# Designing a nanobody against a DUF1353 domain-containing protein

The target is a DUF1353 domain-containing protein: MFIGNIVIDHVEGTTNSFEVVLPFRYKGKKWDVAVKGGWVSDGASVPKIFWNIFPPVAGRYLEAAILHDALYKAEILPRKECDLLFLEAMEELGVKKWKRLTMYYAVRMFGWRVWRSHKGEEVLKAREYIKVKPMKGRK

The starting nanobody, numbered sequentially rather than by an antibody scheme: QVQLQESGGGLVQPGGSLRLSCAASGSISSSSIVGWYRQAPGKQREPVAISYGRDVTDYAEPVKGRFTISRDNAQNKVYLQMNSLKPEDTAVYYCWLLNLARGTQSWGQGTQVTVSS

Folding the sequences together gives this model.
Amino acid sequence: MFIGNIVIDHVEGTTNSFEVVLPFRYKGKKWDVAVKGGWVSDGASVPKIFWNIFPPVAGRYLEAAILHDALYKAEILPRKECDLLFLEAMEELGVKKWKRLTMYYAVRMFGWRVWRSHKGEEVLKAREYIKVKPMKGRK
Amino acid sequence: QVQLQESGGGLVQPGGSLRLSCAASGSISSSSIVGWYRQAPGKQREPVAISYGRDVTDYAEPVKGRFTISRDNAQNKVYLQMNSLKPEDTAVYYCWLLNLARGTQSWGQGTQVTVSS
């Protein structure tokens, strides 16, 4: 469940970069994720074809894509757990099943390329903005 | 850009079977997501069956247990086996391919399936 209003701003001069203006939180089934204001998502974790065929603004999955990119960049959780959080977040945003499964399996198949491309400096910087802890009372 | 051509549609009685075939003009890779959609008169196009590459498939609830999607990547073909057909299955059926490696989407022209006594 997303906590608070998600306020994001497109970064001028870029194709898919968005700044998280206000901090937001996602409380999932297994993981509690917090993203501080000022972090910039470059949209790399979600394949670019989806920006065209499922525009994030019209498709209502932009918040889930930013969450997914944050989790990928910080590398706190295993990649599969980040992809499952993406799927879960899309479901809570009301993304239709066939759309969210299509995007989920795309990142399962291709997300490793983006994941291994991260430099250690990028990962450490992302961890200043992105915090992850287990959800209490979950099995 | 891959072109898709459906075949195998037609008129069939309730309880009957049809096998739809979709021929792709180019390579269908293991990184391709393929599926079948249908559009009944006066309704929006809806997904029927989607194959996500490996053994993972998803079916629309009305067709579960009756329809089976399969693919033959070596021959660049996708199939939809439709059993126990009902009048409600009457629609134009479209083949769909999403090539994730190239970032492209393709639709076939559609094939009519009519289930009527």
């Amino acid at each position: 469940m997303f906590i608070g209003n998600i306020v994001i701003d497109h970064v001028e001069g870029t194709t898919n970069s968005f700044e998280v203006v206000l901090p937001f939180r996602y409380k999932g089934k297994k993981w509690d994720v917090a993203v501080k204001g000022g972090w910039v998502s470059d949209g790399a974790s979600v394949p670019k074809i989806f920006w065209n065929i499922f525009p994030p603004v019209a498709g209502r999955y932009l918040e889930a894509a930013i969450l997914h990119d944050a989790l990928y960049k910080a590398e706190i959780l295993p990649r599969k757990e980040c992809d499952l959080l993406f799927l879960e977040a899309m479901e809570e945003l009301g993304v239709k099943k066939w759309k969210r499964l299509t995007m989920y399996y795309a990142v399962r198949m291709f997300g490793w390329r983006v994941w291994r491309s991260h430099k250690g400096e990028e990962v450490l910087k992302a961890r200043e903005y992105i915090k992850v802890k287990p959800m209490k009372g979950r099995k | 850009q891959v072109q898709l051509q459906e075949s195998g549609g037609g008129l069939v009685q309730p309880g009957g079977s049809l096998r739809l075939s979709c021929a792709a003009s180019g390579s269908i890779s293991s990184s391709s997501i393929v599926g079948w959609y249908r559009q009944a008169p006066g309704k929006q196009r809806e997904p029927v069956a989607i194959s996500y590459g490996r053994d993972v498939t998803d079916y629309a609830e009305p067709v579960k247990g009756r329809f089976t999607i399969s693919r033959d990547n070596a021959q660049n073909k996708v199939y939809l086996q439709m059993n126990s057909l009902k009048p409600e299955d009457t629609a134009v059926y479209y083949c769909w391919l999403l090539n994730l490696a190239r970032g492209t989407q393709s639709w076939g022209q559609g094939t009519q399936v009519t289930v009527s006594s």

Nothing here has been assayed: all structures and effects on binding are a model's predictions.

## Round 1

Do S31N and L98I give this binder better affinity than the starting design has?

No, predicted affinity is about equal. In CDR1, N31 rests against the target's F110 as serine did. In CDR3, L98 lies against the target's I49 and F50, while isoleucine keeps only F50, at no evident net cost. The starting sequence remains the working design.

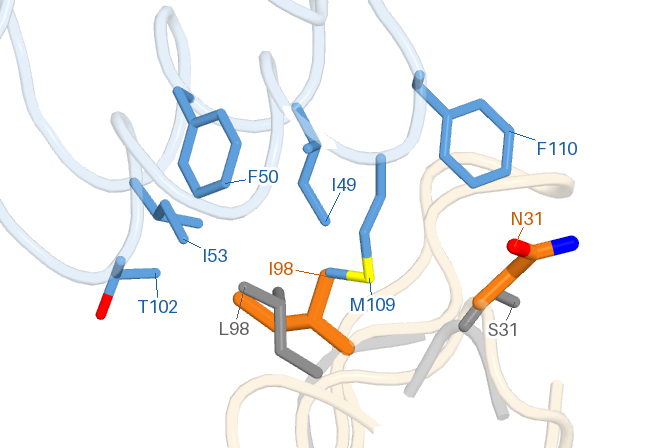
S31N and L98I near target I49, F50 and F110, with old side chains gray, new ones orange and target residues blue. Throughout, dashed lines are the polar contacts of just the one model drawn; only those that persist from model to model count as bonds in the text.

## Round 2

How does the variant with S31I and W96T compare with the working design?

It is predicted to fall far short, and no reliable bound arrangement emerges. Beforehand, S31 meets the target's F110, and W96 in CDR3 only grazes the target's T102. So slight a contact does not explain the loss. The tryptophan may support the binder's own structure, but neither mutation is tested alone.

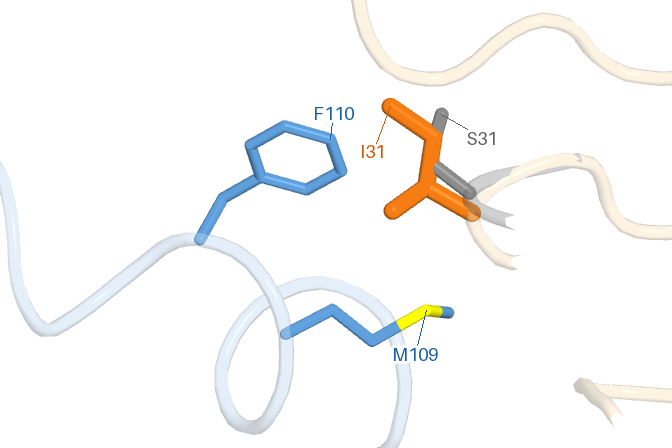
S31I, laid onto the earlier design's pose, beside target M109 and F110.

## Round 3

Are V56T and G103S worth making?

Not for binding, as no real change is expected. In CDR2, threonine has much the same shape as valine and keeps its contact with the target's Y105. In CDR3, serine brushes the target's I49 as lightly as glycine did. The binder's Y37 loses contact with the target's W98, with no apparent net penalty. Neither mutation is kept.

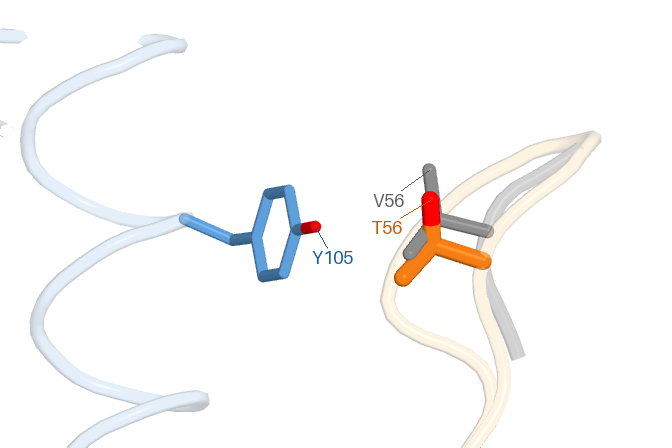
V56T beside target Y105.

## Round 4

What is the binding verdict on S31E and Y52Q?

Unfavorable: predicted binding is far weaker, and the binder cannot be placed with confidence. Y52 in CDR2 normally lies across the target's L101, T102 and Y105, a helical surface that glutamine probably covers poorly. S31E also puts a charge where serine met the target's nonpolar F110. Either could be responsible.

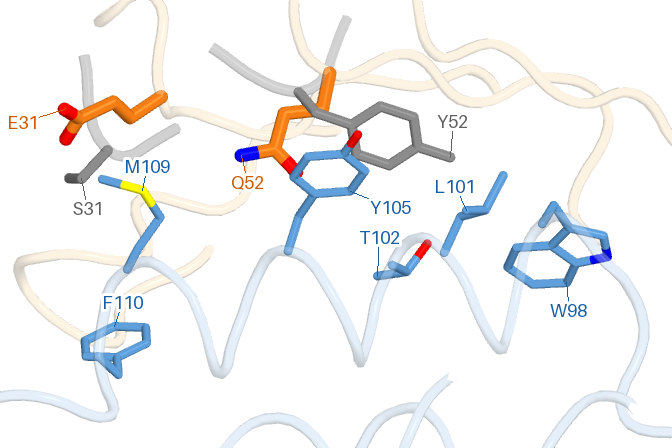
Y52Q and S31E with target L101, T102, Y105 and F110.

## Round 5

What is the expected effect of L100V and G103Q on binding?

They are expected to enhance it. The smaller V100 gives up leucine's contact with the target's F50 but stays against A106 and F110. Where glycine hardly reached the target's I49, Q103 hydrogen-bonds to the backbone of the target's K48 and I49 and leans on K48. These bonds plausibly anchor CDR3, although the valine may contribute too. Both mutations enter the working design.

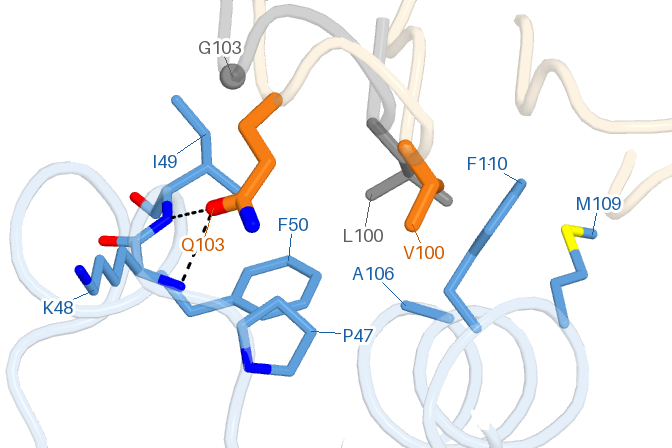
L100V and G103Q with target K48, I49, F50, A106 and F110.

## Round 6

Do L98I and Q105A improve on the affinity of the new working design?

No, predicted affinity is poorer. L98 sits firmly against the target's I49 and F50, whereas I98 only skims F50, I53 and T102. Binder position 105 trades a faint contact with the target's I53 for one with I49, and the binder's D58 loses the target's L101. L98I was tolerated in round 1, so the cost may come from Q105A or from isoleucine fitting the altered CDR3 less well.

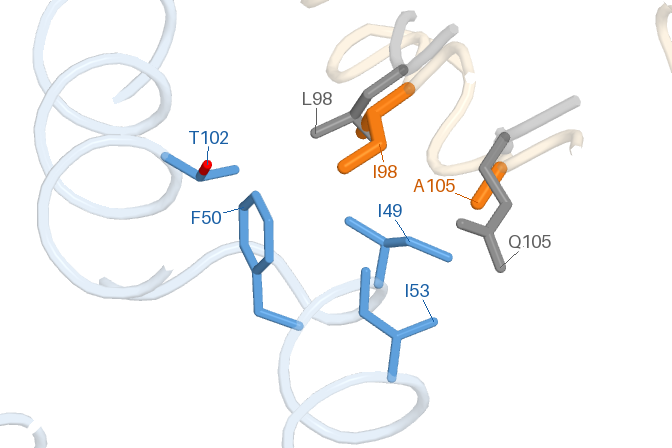
L98I and Q105A near target I49, F50, I53 and T102.

## Round 7

How does a variant carrying Y52W and D58G measure up?

Its predicted affinity falls far below the working design's, and no dependable complex is found. In the working design, Y52 hydrogen-bonds to the backbone of the target's W98 as well as covering L101, T102 and Y105. D58, also in CDR2, touches the target's L101 and forms a salt bridge with K97. Glycine cannot make that bridge, and tryptophan may be too bulky for the tyrosine's place.

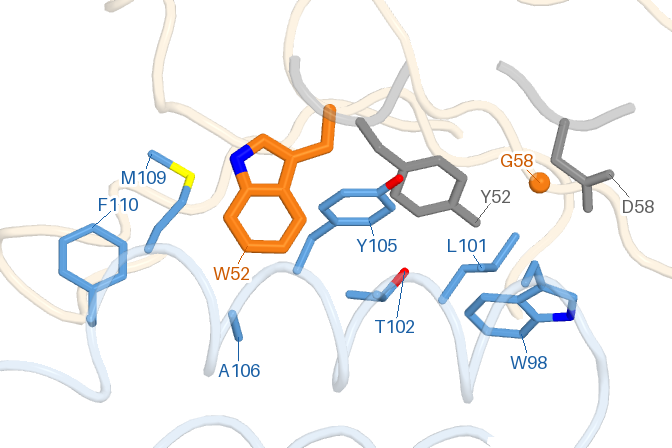
Y52W and D58G with target W98, L101, T102 and Y105.

## Round 8

Would V56M with W96L be worthwhile?

Probably not; binding is predicted to fall steeply, leaving the binder's position uncertain. The original V56 rests on the target's Y105, while W96 scarcely reaches the target's T102. Both variants lacking W96 have now fared badly, which suggests a structural role for it, though each carries another mutation.

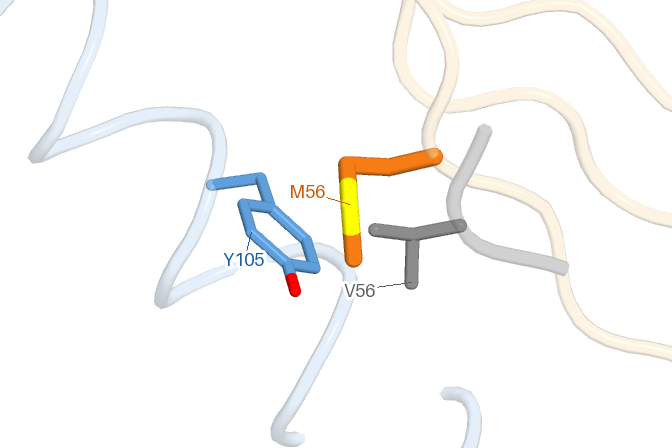
V56M next to target Y105.

## Round 9

What is the verdict on S30H and Y52T?

Unfavorable: computed binding is much weaker, with no trustworthy placement. S30 in CDR1 has only a glancing contact with the target's M109, whereas Y52 engages the target's W98, L101, T102 and Y105. Threonine is probably too short to span that surface, making it the likelier cause, although the histidine is not cleared.

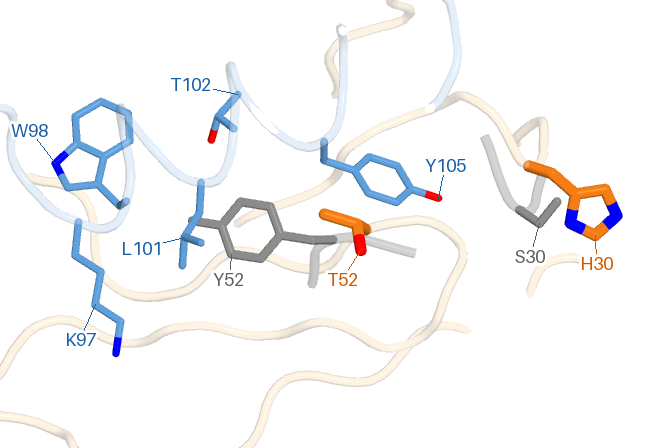
Y52T and S30H with target W98, L101, T102 and Y105.

## Round 10

What should V100Y and T104E do to binding?

They are expected to diminish it greatly. Y100 keeps valine's contacts with the target's A106 and F110 and adds the target's P47, while E104, like threonine, just grazes the target's I49. The binder's Q103 and Q105 gain contacts with the target's I49 and I53, respectively, but its A101 loses the target's F110. The contacts do not readily explain so large a drop; the ring may strain CDR3, or the new charge may be unwelcome.

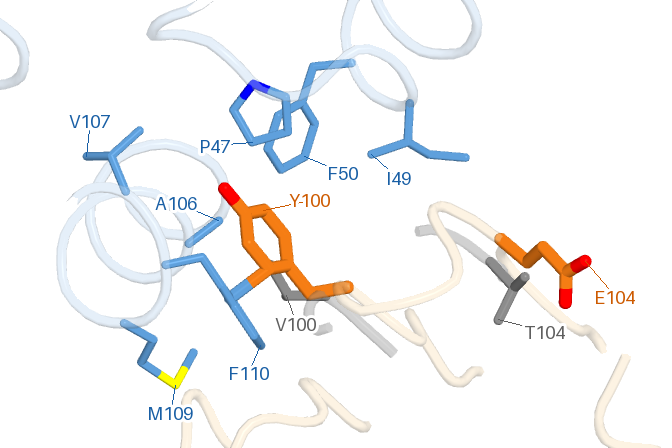
V100Y and T104E near target P47, I49, A106 and F110.

## Round 11

Do D58Q and L98E give better affinity than the working design has?

No, predicted affinity is far poorer, and the model finds no convincing complex. Glutamine lacks the charge that pairs D58 with the target's K97. Glutamate replaces the leucine lying against the target's I49 and F50, where burying a charge should be costly. Either change, or both, could account for the loss.

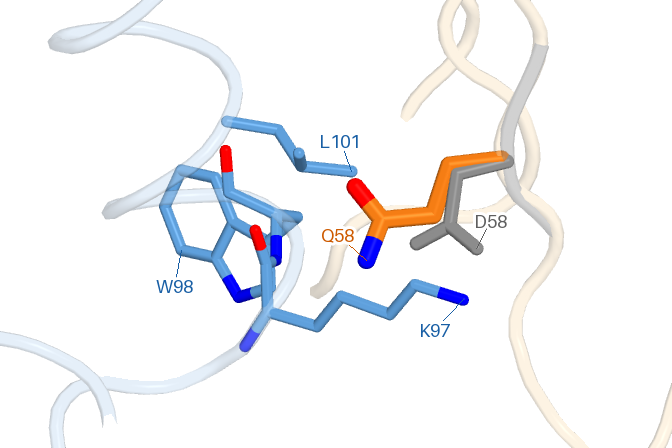
D58Q, laid onto the earlier design's pose, with target K97, W98 and L101.

## Round 12

How does the variant with Y52F and V56R compare in affinity?

It is predicted to match the working design closely. F52 loses the hydrogen bond to the backbone of the target's W98 but still covers L101, T102 and Y105. R56 rests on the target's Y105 as valine did. This suggests that the ring matters more than the hydroxyl at position 52, and that position 56 accepts quite different side chains. The working design is unchanged.

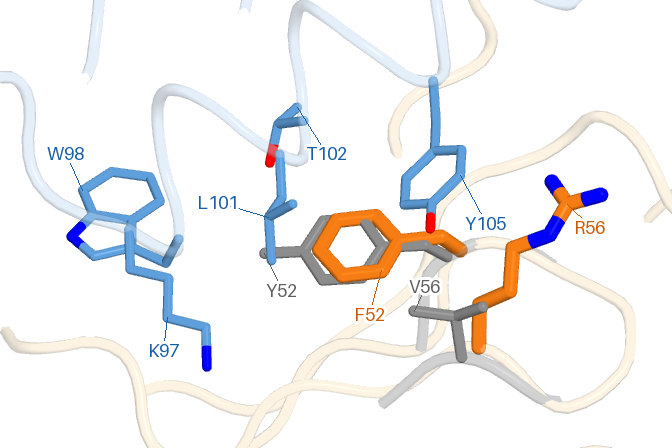
Y52F and V56R with target W98, L101, T102 and Y105.

## Round 13

Is it worth introducing I33H and A101V?

Probably not; a large fall in binding is predicted. In the working design, I33 in CDR1 meets the target's T102 and M109, and A101 in CDR3 meets the target's F110. The variant docks differently: H33 lies against the target's K131 and V132 and hydrogen-bonds to the V132 backbone, while the binder's V101 has no consistent partner. The shift may mean that polar histidine or bulkier valine fits the original site poorly.

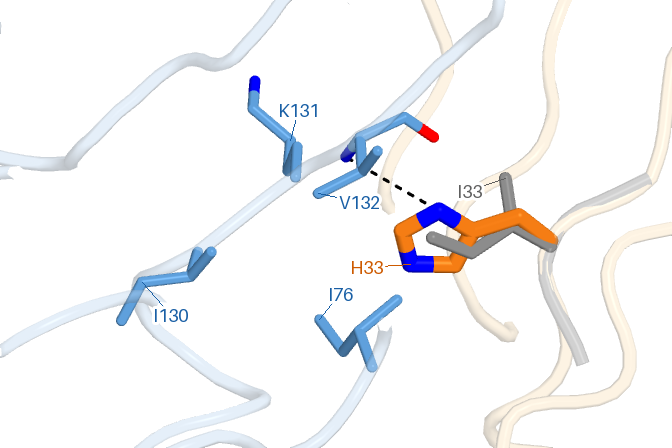
I33H near target K131 and V132, with the old binder laid onto the new pose.

## Round 14

What is the binding verdict on L98A and V100L?

Unfavorable: modelled binding is far weaker. A98 loses leucine's hold on the target's I49 and F50, only brushing I49. L100 adds the target's F50 and M109 to valine's partners, A106 and F110. The binder's Q105 gains the target's I53, while its Q103 stops leaning on the target's K48. The starting design accommodated L100, so shortening L98 probably explains much of the loss, though reversing L100V may add to it.

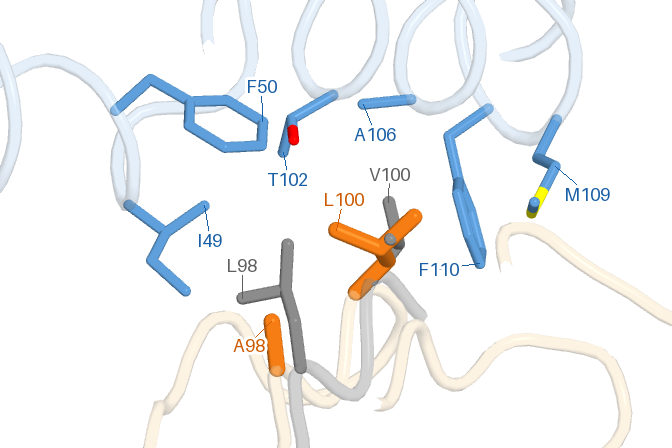
L98A and V100L with target I49, F50, A106, M109 and F110.

## Round 15

What effect on binding is expected from I33V and Y52M?

They are expected to weaken it sharply. The shorter V33 keeps the target's T102 but loses M109. M52 still touches the target's L101, T102 and Y105, without the hydrogen bond to W98. Phenylalanine also lacked that bond in round 12, so likelier causes are the exchange of a rigid ring for a flexible chain, the reduced reach at position 33, or both.

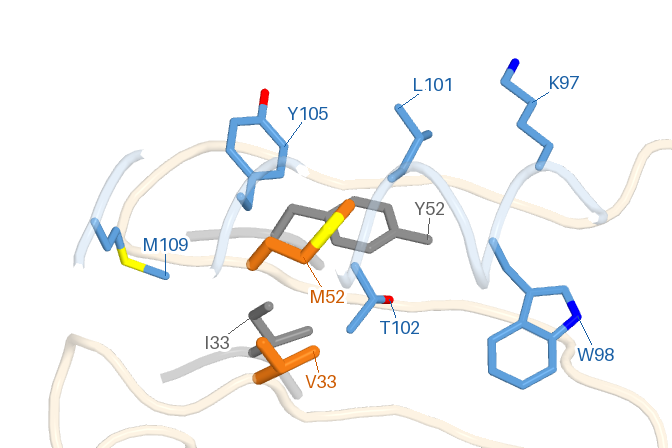
Y52M and I33V with target L101, T102, Y105 and M109.

## Round 16

Do Y52E and D58W raise affinity above the working design's?

No, predicted affinity is much poorer, and the bound arrangement is unresolved. Glutamate puts a charge where tyrosine covered the target's L101, T102 and Y105. Tryptophan puts a large neutral ring where aspartate paired with the target's K97. Both look like chemical mismatches, but their effects cannot be separated.

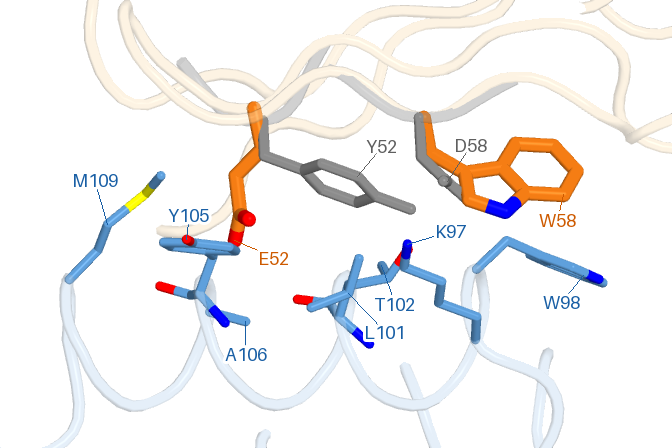
Y52E and D58W, laid onto the earlier design's pose, with target K97, L101, T102 and Y105.

## Round 17

How does the variant with S31Y and G53T compare with the working design?

It is predicted to bind better. Y31 keeps serine's contact with the target's F110 and extends to M109. In CDR2, T53 rests on the target's Y105, where glycine had no lasting contact. The binder's Q103 shifts its packing from the target's K48 to P47 and I49, and the binder's D58 loses the target's L101. Both new side chains plausibly help by covering more nonpolar surface, though neither is tested alone. Both join the working design.

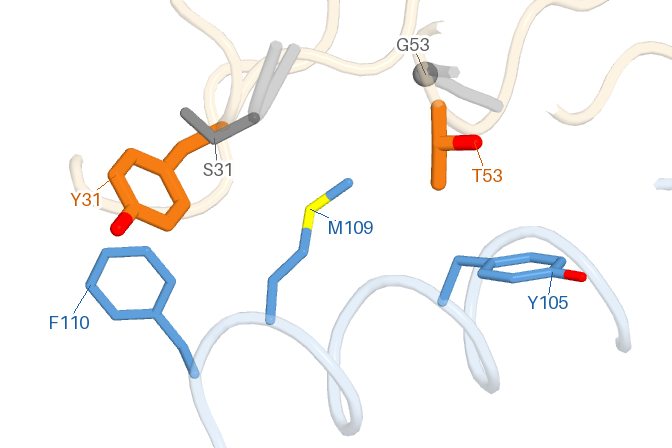
S31Y and G53T with target Y105, M109 and F110.

## Round 18

Are V56A and D58N worth adding?

Probably not; binding is predicted to fall. A56 still reaches the target's Y105, but N58 exchanges aspartate's contacts with the target's K97 and W98, including the K97 salt bridge, for contact with L101. Elsewhere, the binder's S32 takes over the target's M109 from Y31, and its I33 loses the target's T102. The binder's Y52 gains a hydrogen bond to the target's W98 backbone, and its Q103 regains the target's K48. Because asparagine resembles aspartate in size, the missing charge is a plausible cause, although V56A may share the blame. Neither mutation is kept.

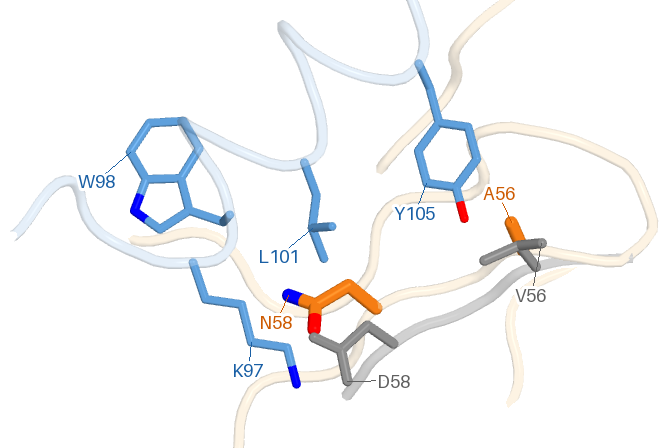
D58N and V56A with target K97, W98, L101 and Y105.

## The resulting design

The best design comes from round 17 and carries S31Y, G53T, L100V and G103Q. It is predicted to bind far better than the start, with moderate confidence in the modelled interface.

Its sequence: QVQLQESGGGLVQPGGSLRLSCAASGSISSYSIVGWYRQAPGKQREPVAISYTRDVTDYAEPVKGRFTISRDNAQNKVYLQMNSLKPEDTAVYYCWLLNVARQTQSWGQGTQVTVSS

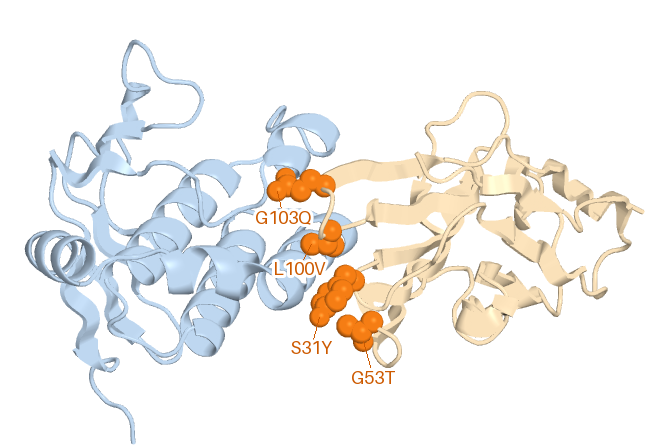
The whole final complex, with the target pale blue, the binder pale orange and side chains that differ from the start as orange spheres.

## What this target wants from a binder

The predictions favor nonpolar coverage of the target's helices, supported by well-placed polar contacts. In CDR2, they favor tyrosine or phenylalanine at 52 over the target's L101, T102 and Y105, and aspartate at 58 opposite the target's K97. Position 56 is more permissive, accepting valine, threonine or arginine. The binder's P47 and I50 cover the target's W98 but are never varied.

Around the target's A106, M109 and F110, the favored binder residues are Y31, a compact V100 and A101. Nearby, the binder's I33 meets the target's T102, and its T53 meets the target's Y105. The predictions also favor leucine at 98 against the target's I49 and F50, and glutamine at 103 reaching the backbone of the target's K48 and I49.

They disfavor removing the charge at 58, putting alanine or glutamate at 98, placing a large ring at 100, and giving 52 a nonaromatic side chain or tryptophan. They also disfavor replacing I33 or W96, even though W96 hardly touches the target. Since all mutations come in pairs, each preference for a single position remains an inference.